This study follows a small helical protein, a minibinder of 94 residues, as mutations are tried on it one variant after another. Its target is a DUF7793 domain-containing protein from Flavobacteriales. All structures and outcomes here are computed: each effect is a modelled judgement of the interface, and no experiment has confirmed any of them.

Target sequence: MQKNAYLENDFCEYWIDEYGVVHEIFKSTFRHLDLPVAKQIVADRLKVSAGVARPLYVELGKATKMDRAANRYLSTGPAMECLTATGILVRDQIEKLGANLYTGFFQPSVPTKFFTDKEKAMTWLRNYTQDALN

Starting design: DDDDDDDDEEKKLFVFGALVDGFFDAAGEDDEELDKLEELLEKRDYSSFFSVIKNNGSYSSSDLKNFASAIRKHADDFFSKDDKDEVLAFLDEL

Folding the sequences together gives this model.
């Protein structure tokens, strides 16, 4: 897969694929999503997107702790500014159910779905690229 | 014997915990209040758990309805057979 606009920090890698989807892939050593990390995630998403609204694909890897303030920050407000949709890969159907129950009380401004299959996530996200929306 | 990592108690704790966390995070509750609620659930003290939620005036009627609806929809994922009837009775009072 072709990688454009590559950016890396201590916990995450970002790139834009050939379809215009932003990939946000957490490193296998990442464990704890706190508010400072969430703020850095948003800043790096905005930097990679460079003012073009794009669908976002996320792999959280092996993260085992996500602070409530961080999740709120990522779910509302500035975190959604350069997104057209978000697809998040989770490990199994139990995590998918939990993620859906958790987020059901938040009303993200863009379509947001959880998947257990990367290819299904990518197929869905490609409906939200600038080419597909136009 | 259990299948691999298919522990019913572990799944129920995870899934119900996610619902509770989402409801209270969306309402803006702090970590201390959520920790208190989680302790009540670990003790299976549903009476106190729902009383705390019911007596907190910051939840909208719509949020409480959505919370109760999610519990009813997924009760078999959250509770043992014996606990389910007790919890559903408390939901009728919300």
């Amino acid at each position: 897969m072709q990688k454009n606009a590559y950016l890396e920090n201590d916990f995450c890698e970002y790139w834009i694929d050939e379809y215009g989807v932003v990939h946000e892939i957490f490193k296998s050593t990442f464990r704890h999503l706190d508010l400072p990390v969430a703020k850095q995630i948003v800043a790096d998403r905005l930097k990679v997107s460079a003012g073009v609204a794009r669908p976002l694909y996320v792999e959280l890897g092996k993260a085992t702790k996500m602070d409530r303030a961080a999740n709120r920050y990522l779910s509302t407000g500035p975190a959604m500014e350069c997104l057209t949709a978000t697809g998040i890969l989770v490990r199994d159907q139990i995590e998918k159910l939990g993620a859906n129950l958790y987020t059901g009380f938040f009303q993200p401004s863009v379509p947001t779905k959880f998947f257990t299959d990367k290819e299904k996530a990518m197929t869905w996200l490609r409906n939200y690229t600038q080419d597909a929306l136009n | 014997d259990d299948d691999d990592d298919d522990d019913d108690e572990e799944k129920k704790l995870f899934v119900f915990g996610a619902l509770v966390d989402g409801f209270f995070d969306a309402a803006g509750e702090d970590d201390e209040e959520l920790d208190k609620l989680e302790e009540l659930l670990e003790k299976r003290d549903y009476s106190s758990f729902f009383s705390v939620i019911k007596n907190n005036g910051s939840y909208s009627s719509s949020d409480l309805k959505n919370f109760a609806s999610a519990i009813r929809k997924h009760a078999d994922d959250f509770f043992s057979k014996d606990d389910k009837d007790e919890v559903l009775a408390f939901l009728d009072e919300l």

Residues are numbered along each chain as shown. The starting design lays its first helix along a mostly hydrophobic stretch of the target. Lys11 and Phe14 meet the target's Ile94, Val15 meets Leu97, Ala18 sits on Gly98, and Leu19 reaches Leu101 and Phe105. Further along the same helix, Phe23 and Ala26 also contact the target's Phe105. Helix 4 adds Phe67 against Phe105 and Phe78 against Leu101.

The other end of the site is charged. There the target presents Arg68 and Arg72, close to Tyr102 and Phe106. The binder answers with acids: Asp25 on helix 1 forms a salt bridge with Arg68 and hydrogen bonds to Arg72 and Tyr102, while Asp31 on helix 2 forms a second salt bridge with Arg68. Leu34, also on helix 2, rests against that same arginine.

Each variant is compared with the parent, the best design up to that point.

### V15L with G22A

Two mutations on helix 1, V15L and G22A, are made together. Predicted binding is sharply reduced, and the parent stays as it was. In the parent, Val15 touches the target's Leu97, and Gly22 lies at the edge of Tyr102, Phe105 and Phe106. In the variant the binder is no longer placed with confidence, so no new contacts can be read. Both mutations add bulk to a close-fitting helix, which may be the difficulty, but the pair does not show which one matters.

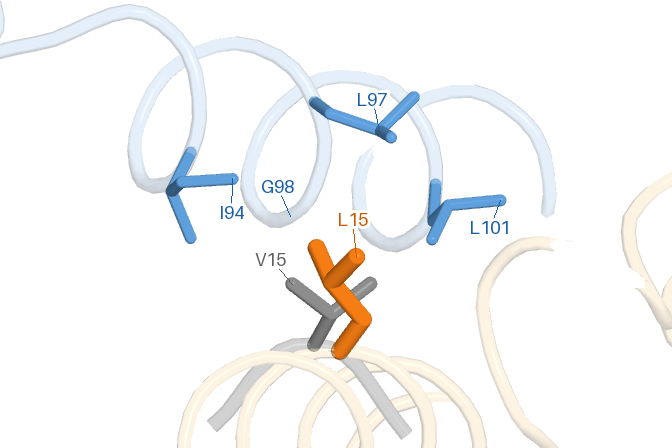
V15L on the binder, with the old side chain in gray, the new one in orange, and the target's Ile94, Leu97, Gly98 and Leu101 in blue. Here and below, any dashes link polar atoms that lie close in one sampled model; the discussion ignores those that don't recur across predictions.

### F23V

The mutation F23V shortens an aromatic side chain in the middle of helix 1. The variant is predicted to bind far more weakly, so Phe23 is kept. In the parent, Phe23 lies against the target's Phe105; with valine, the modelled placement at the site becomes unreliable. Valine is still hydrophobic, but it is smaller and has no ring, so it probably covers too little of Phe105.

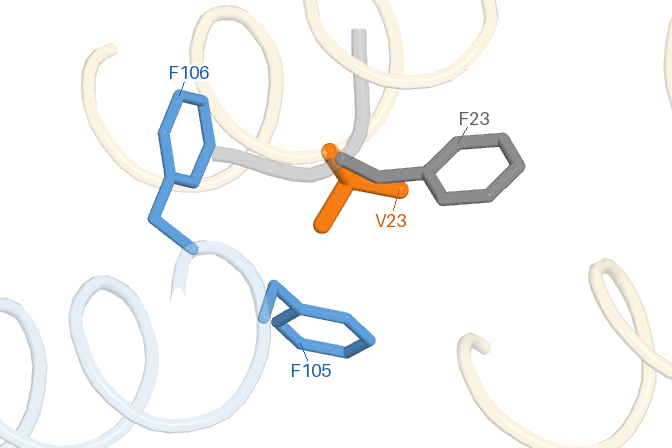
F23V on the binder, beside the target's Phe105 and Phe106.

### F23L with H74L

F23L on helix 1 is joined by H74L on helix 4. Computed binding goes down by a large margin, and neither mutation is carried forward. Phe23 contacts the target's Phe105 in the parent, whereas His74 only grazes Leu97 and Leu101. The variant has no dependable pose from which to read replacements. Loss of the aromatic ring at position 23 is a likely contributor, though this pair alone cannot separate the two changes.

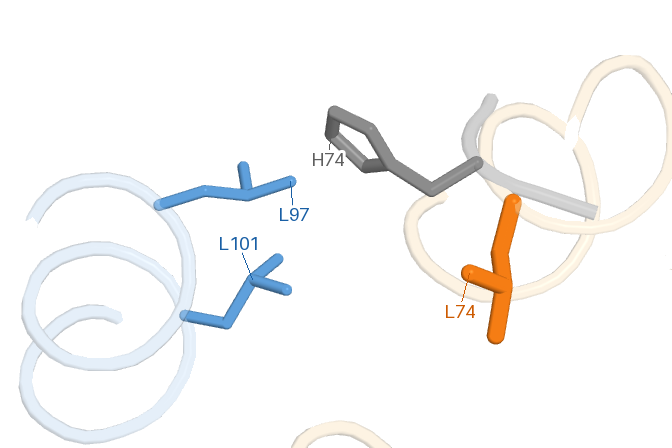
H74L on the binder, laid onto the earlier design's pose, near the target's Leu97 and Leu101.

### F23Y with D31T

Here F23Y keeps the ring and adds a hydroxyl, while D31T removes a negative charge from helix 2. Predicted affinity decreases greatly, and the parent is retained. Before the change, Phe23 meets the target's Phe105 and Asp31 forms a salt bridge with Arg68. Threonine is uncharged and cannot make that salt bridge, which may account for part of the loss. Whether tyrosine would be tolerated by itself remains open.

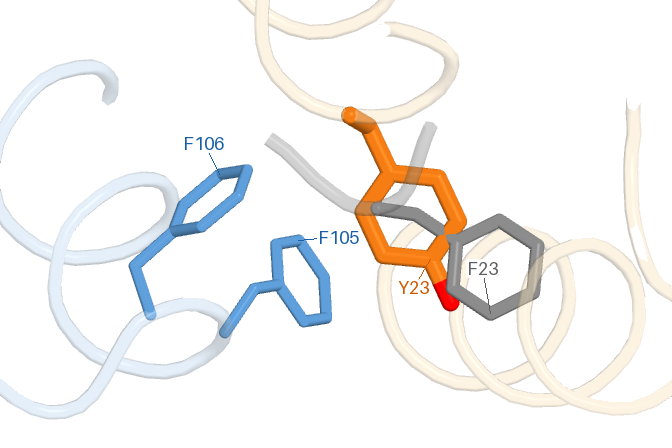
F23Y on the binder, beside the target's Phe105 and Phe106.

### N66Q with F78Q

Both mutations fall on helix 4: N66Q lengthens a polar side chain, and F78Q replaces an aromatic one with an amide. The variant is predicted to bind much worse, and the parent stands. Asn66 has only a marginal contact with the target's Phe105, but Phe78 lies directly on Leu101. Putting a polar group against leucine is the more plausible cause, although the two mutations are not tested apart.

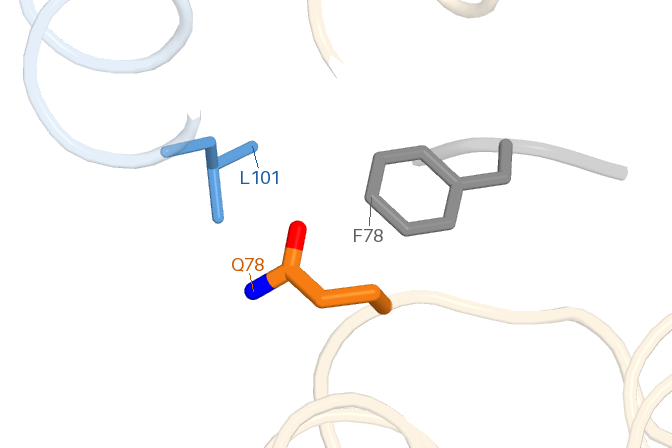
F78Q on the binder, laid onto the earlier design's pose, near the target's Leu101.

### A18V with E29Q

A18V enlarges a small residue on helix 1, and E29Q neutralizes an acid in the loop that follows. Predicted binding is reduced, plainly but less drastically than in the variants before it, and the parent is unchanged. Ala18 sits on the target's Gly98; Val18 touches Tyr102 instead. Glu29 gives up a slight contact with Arg68. New salt bridges form from Lys11 to the target's Asp92 and from Asp21 to Arg68, yet Phe14 loses Ile94 and Asp25 loses its hydrogen bond to Tyr102. The added bulk at position 18 may disturb the helix's fit, and the new charge pairs do not make up for it.

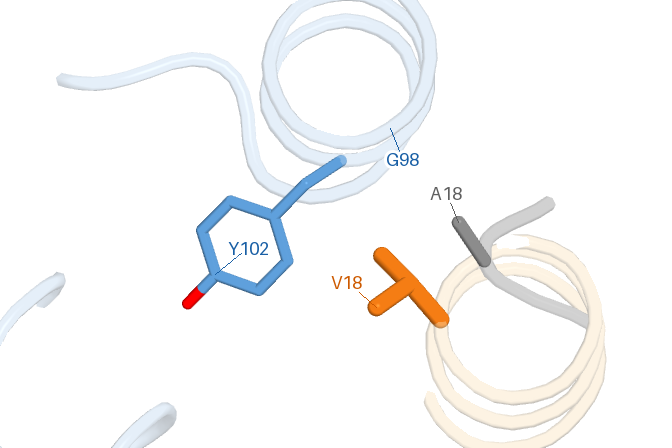
A18V on the binder, beside the target's Gly98 and Tyr102.

### L34F

The single mutation L34F puts an aromatic ring on helix 2. Predicted binding is improved, and Phe34 enters the parent. Leucine and phenylalanine both lie against the target's Arg68, so the listed contacts do not explain the gain. What they do show is that a hydrophobic side chain can sit beside this arginine, whose long chain is itself partly nonpolar.

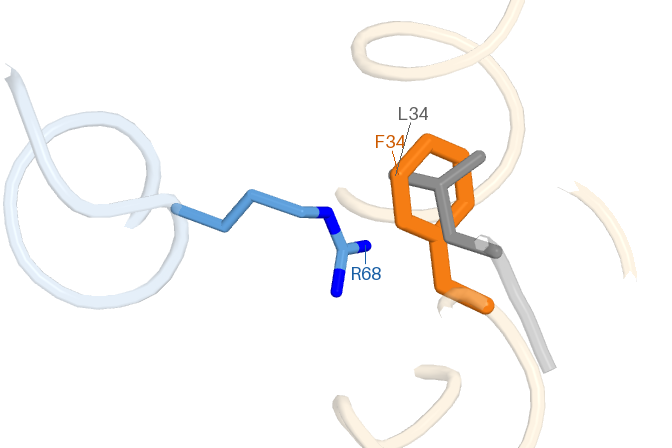
L34F on the binder, beside the target's Arg68.

### K73L

K73L swaps a charged residue on helix 4 for a hydrophobic one. The variant is predicted to bind more weakly, and Lys73 stays. Neither lysine nor leucine has a lasting contact with the target. Nearby, Ala70 gains a contact with Phe105, which would not by itself suggest a loss. The contacts leave this result unexplained.

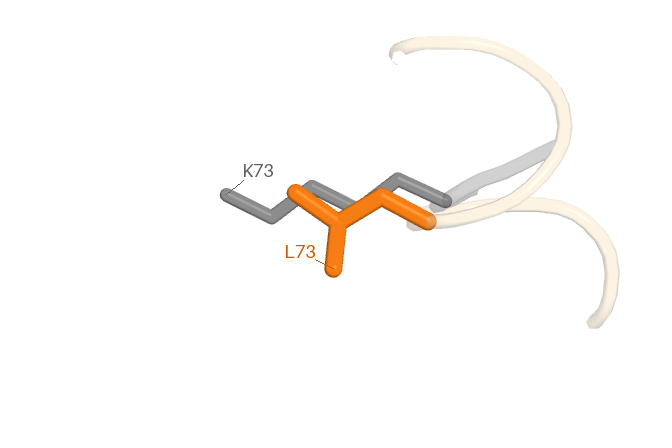
K73L on the binder, where no target residue lies close enough to be drawn.

### D21L with D25Q

Two acids on helix 1 are removed at once, by D21L and D25Q. Computed binding falls steeply, and the parent keeps both aspartates. In that parent, Asp21 forms a salt bridge with the target's Arg68 and touches Tyr102. Asp25 forms salt bridges with Arg68 and Arg72 and a hydrogen bond to Tyr102. Neither leucine nor glutamine carries a charge, so losing both acids probably leaves the arginines poorly matched. The pair does not reveal whether either acid could be spared alone.

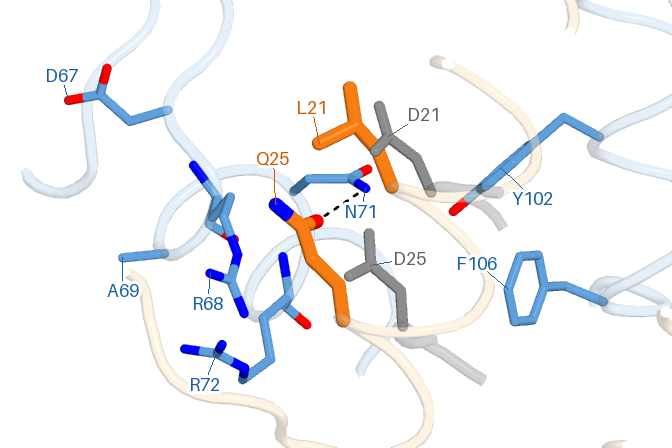
D21L and D25Q on the binder, with the target's Asp67, Arg68, Ala69, Asn71, Arg72, Tyr102 and Phe106.

### F23L

This time F23L is made alone. Predicted affinity decreases by a wide margin, and phenylalanine remains. As with valine, the parent's contact with the target's Phe105 gives way to a variant with no trustworthy placement. Leucine is greasy and close to phenylalanine in bulk, so hydrophobicity alone appears insufficient; the flat ring seems to matter. The result also shows that F23L is enough to cause a large predicted loss without H74L.

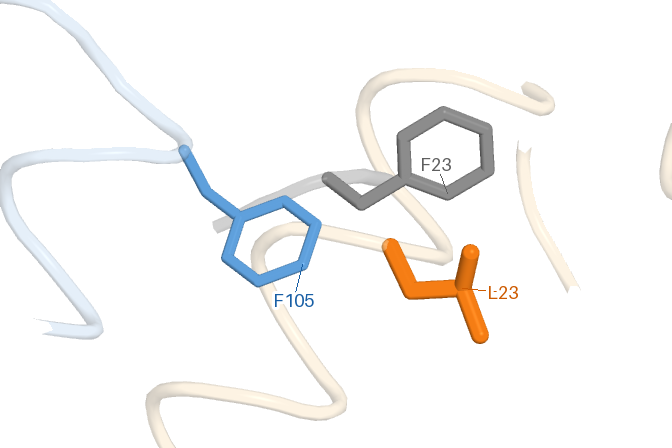
F23L on the binder, beside the target's Phe105.

### A26G with N66K

A26G trims helix 1 down to a bare glycine, and N66K adds a positive charge on helix 4. The variant is predicted to bind far worse, so neither change is kept. Ala26 touches the target's Phe105 and Phe106 in the parent, while Asn66 is only at the margin of Phe105. Glycine has no side chain to offer those rings and also tends to loosen helices. Either effect could contribute, as could the new lysine.

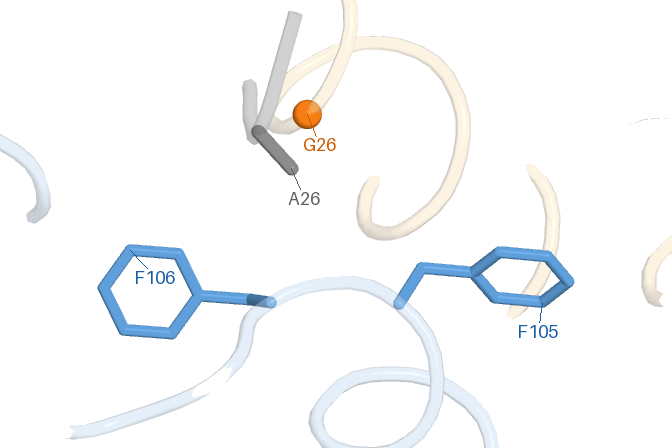
A26G on the binder, beside the target's Phe105 and Phe106.

### A18N with E29D

A18N places a polar amide on helix 1, and E29D shortens the loop acid while keeping its charge. Predicted binding is reduced, and the parent holds. Asn18 still touches the target's Gly98. The backbone of Asp29 gains a hydrogen bond to Arg68, and Asp31 gains a salt bridge with Arg72. Against these gains, Phe14 loses Ile94, just as it does in the A18V variant. That shared hydrophobic loss may be part of the cost, though neither pair isolates position 18.

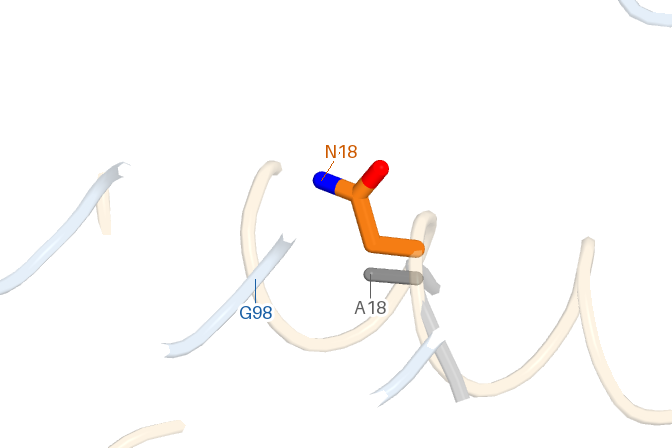
A18N on the binder, beside the target's Gly98.

### F23L with K73L

F23L and K73L, each already seen alone, are now combined. Computed binding goes down severely, and the parent is unchanged. Phe23 again gives up its place on the target's Phe105, and Lys73 has no steady contact to lose. Since F23L alone has a similarly large effect, it is sufficient to account for this one. K73L offers no visible rescue.

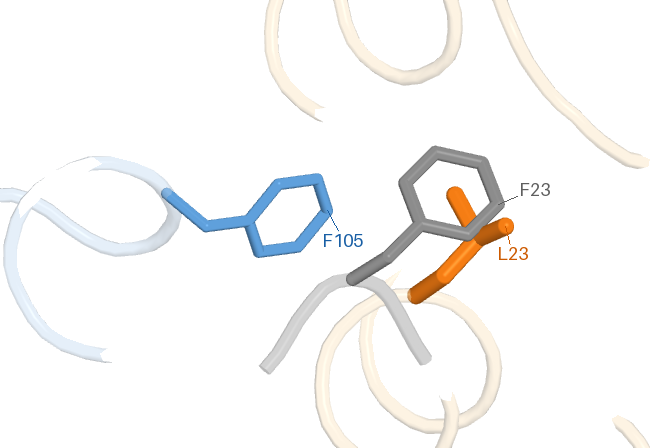
F23L on the binder, in the variant that also carries K73L, beside the target's Phe105.

### F23D

F23D replaces the aromatic ring with a small, negatively charged group. The variant is predicted to bind much more weakly, and Phe23 is retained. The parent's contact with the target's Phe105 has no reliable successor. A charge facing an aromatic, nonpolar surface is a poor chemical match, and the ring is lost as well.

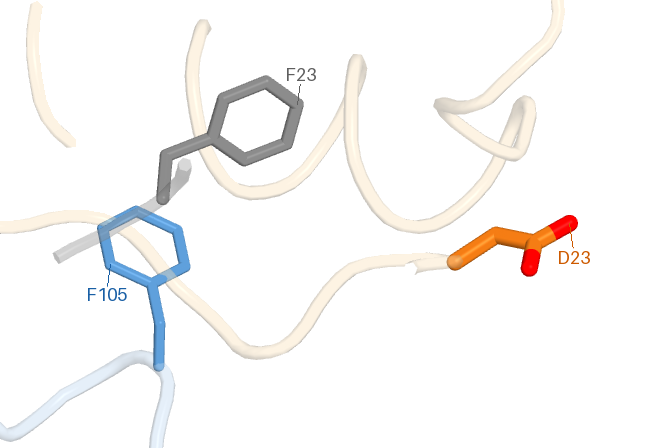
F23D on the binder, laid onto the earlier design's pose, near the target's Phe105.

### A18K with F34I

A18K puts a long, positively charged side chain on helix 1, and F34I exchanges the ring on helix 2 for a branched aliphatic group. Predicted binding is improved, and both mutations join the parent. Lys18 still contacts the target's Gly98, and Ile34 still lies against Arg68. Around them, Asp31 gains a backbone hydrogen bond to Arg68 and a salt bridge with Arg72, and Asp35 gains a salt bridge with Arg68, while Asp25 loses its own to Arg68. The richer pairing of helix 2 acids with arginines may help, but credit cannot be divided between the two mutations.

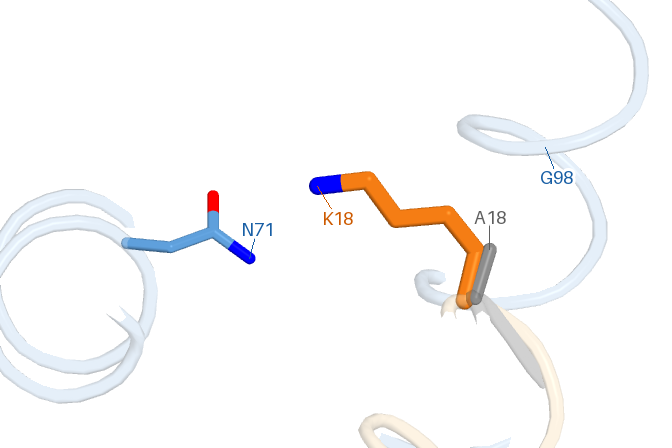
A18K on the binder, beside the target's Asn71 and Gly98.

### K18A with H74Y

K18A restores the original alanine on helix 1, and H74Y adds a larger aromatic side chain on helix 4. Predicted affinity decreases, and the parent keeps Lys18 and His74. Ala18 remains on the target's Gly98. Tyr74 touches both Leu97 and Leu101, where His74 touches only Leu101. Elsewhere, Asp25 loses a contact with Arg72 and Ala70 loses one with Phe105. Those losses may outweigh tyrosine's extra reach, but which mutation causes them is unresolved.

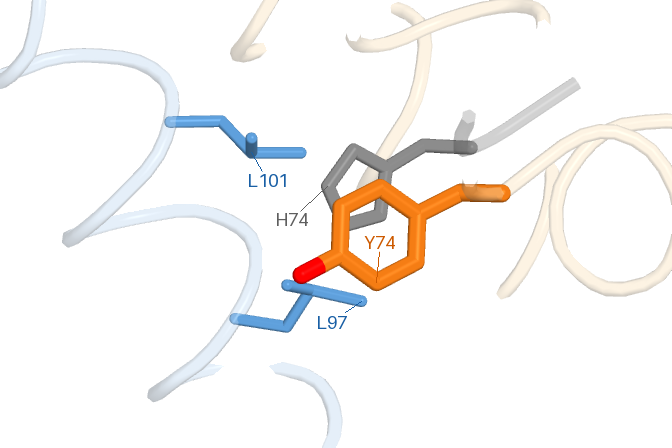
H74Y on the binder, beside the target's Leu97 and Leu101.

### V15L with D25S

V15L returns, now paired with D25S, which removes a charge from helix 1. The variant is predicted to bind better than the parent, and both mutations are carried forward. Leu15 reaches the target's Leu97 and Leu101, where Val15 meets only Leu97. Ser25 keeps just faint contacts in place of Asp25's salt bridge with Arg72 and hydrogen bond to Tyr102. Asp31 gains a contact with Arg68, though Ala70 and Asp77 lose theirs with Phe105 and Leu97. Leucine's greater hydrophobic reach may help, and other acids still face the arginines, which may make Asp25 dispensable here.

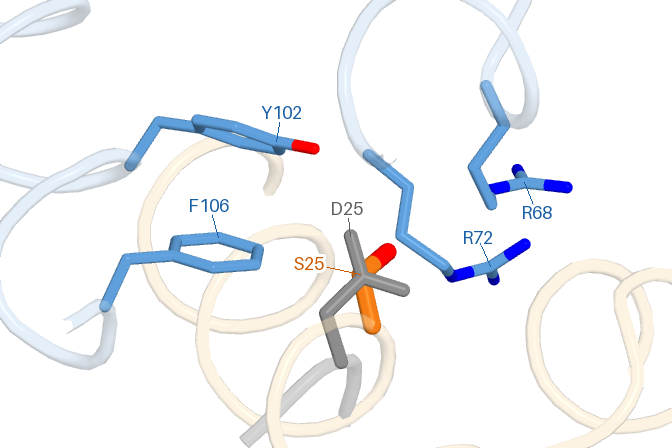
D25S on the binder, beside the target's Arg68, Arg72, Tyr102 and Phe106.

### The best design and what the target wants

The last variant is the best design overall, and it is predicted to bind far better than the starting design. It carries V15L, A18K, D25S and L34I.

Final design: DDDDDDDDEEKKLFLFGKLVDGFFSAAGEDDEEIDKLEELLEKRDYSSFFSVIKNNGSYSSSDLKNFASAIRKHADDFFSKDDKDEVLAFLDEL

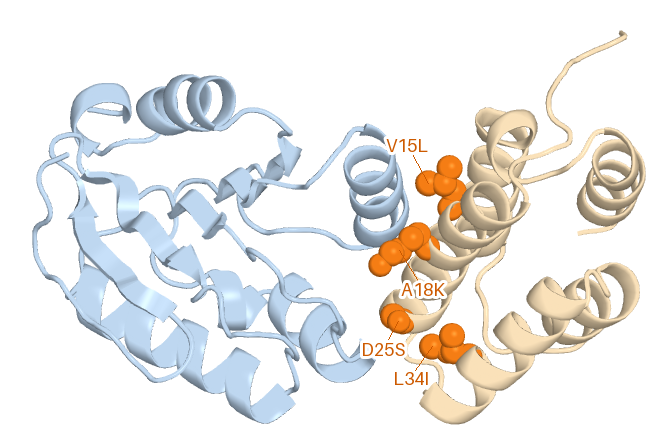
The whole final complex, with the target in pale blue, the binder in pale orange, and the side chains that differ from the start as orange spheres.

The predictions favor a binder with two distinct faces. The first is hydrophobic and runs along helix 1 over the target's Ile94, Leu97, Leu101 and Phe105. Phe23 is its clearest anchor: valine, leucine and aspartate each cause a large predicted loss alone, so an aromatic ring is favored there. Tyrosine is unsettled, having been tried only alongside D31T. Phe14, Leu15 and Leu19 extend this face, and Phe78 supports it from helix 4, where a polar replacement is best avoided, though that evidence comes from a pair. Ala26 is also worth keeping, with the same caution.

The second face is acidic and answers the target's Arg68 and Arg72. In the final model Asp21, Asp31, Asp35 and Glu38 all form salt bridges with these arginines. Removing Asp21 and Asp25 together is predicted to be very costly, yet D25S is accepted in a later parent, so the predictions favor keeping a group of acids rather than any one at all costs. Beside them, position 34 suits a hydrophobic side chain: leucine, phenylalanine and isoleucine all rest on Arg68.

Two positions call for care. At 18, lysine appears in the better design, while valine, asparagine and a return to alanine all appear in weaker ones, always with a second mutation. At 15, leucine accompanies a large loss in one setting and a gain in another, so its value depends on its partners or its background. Finally, K73L shows that a residue without target contacts can still matter to the prediction, and a hydrophobic replacement there is not favored.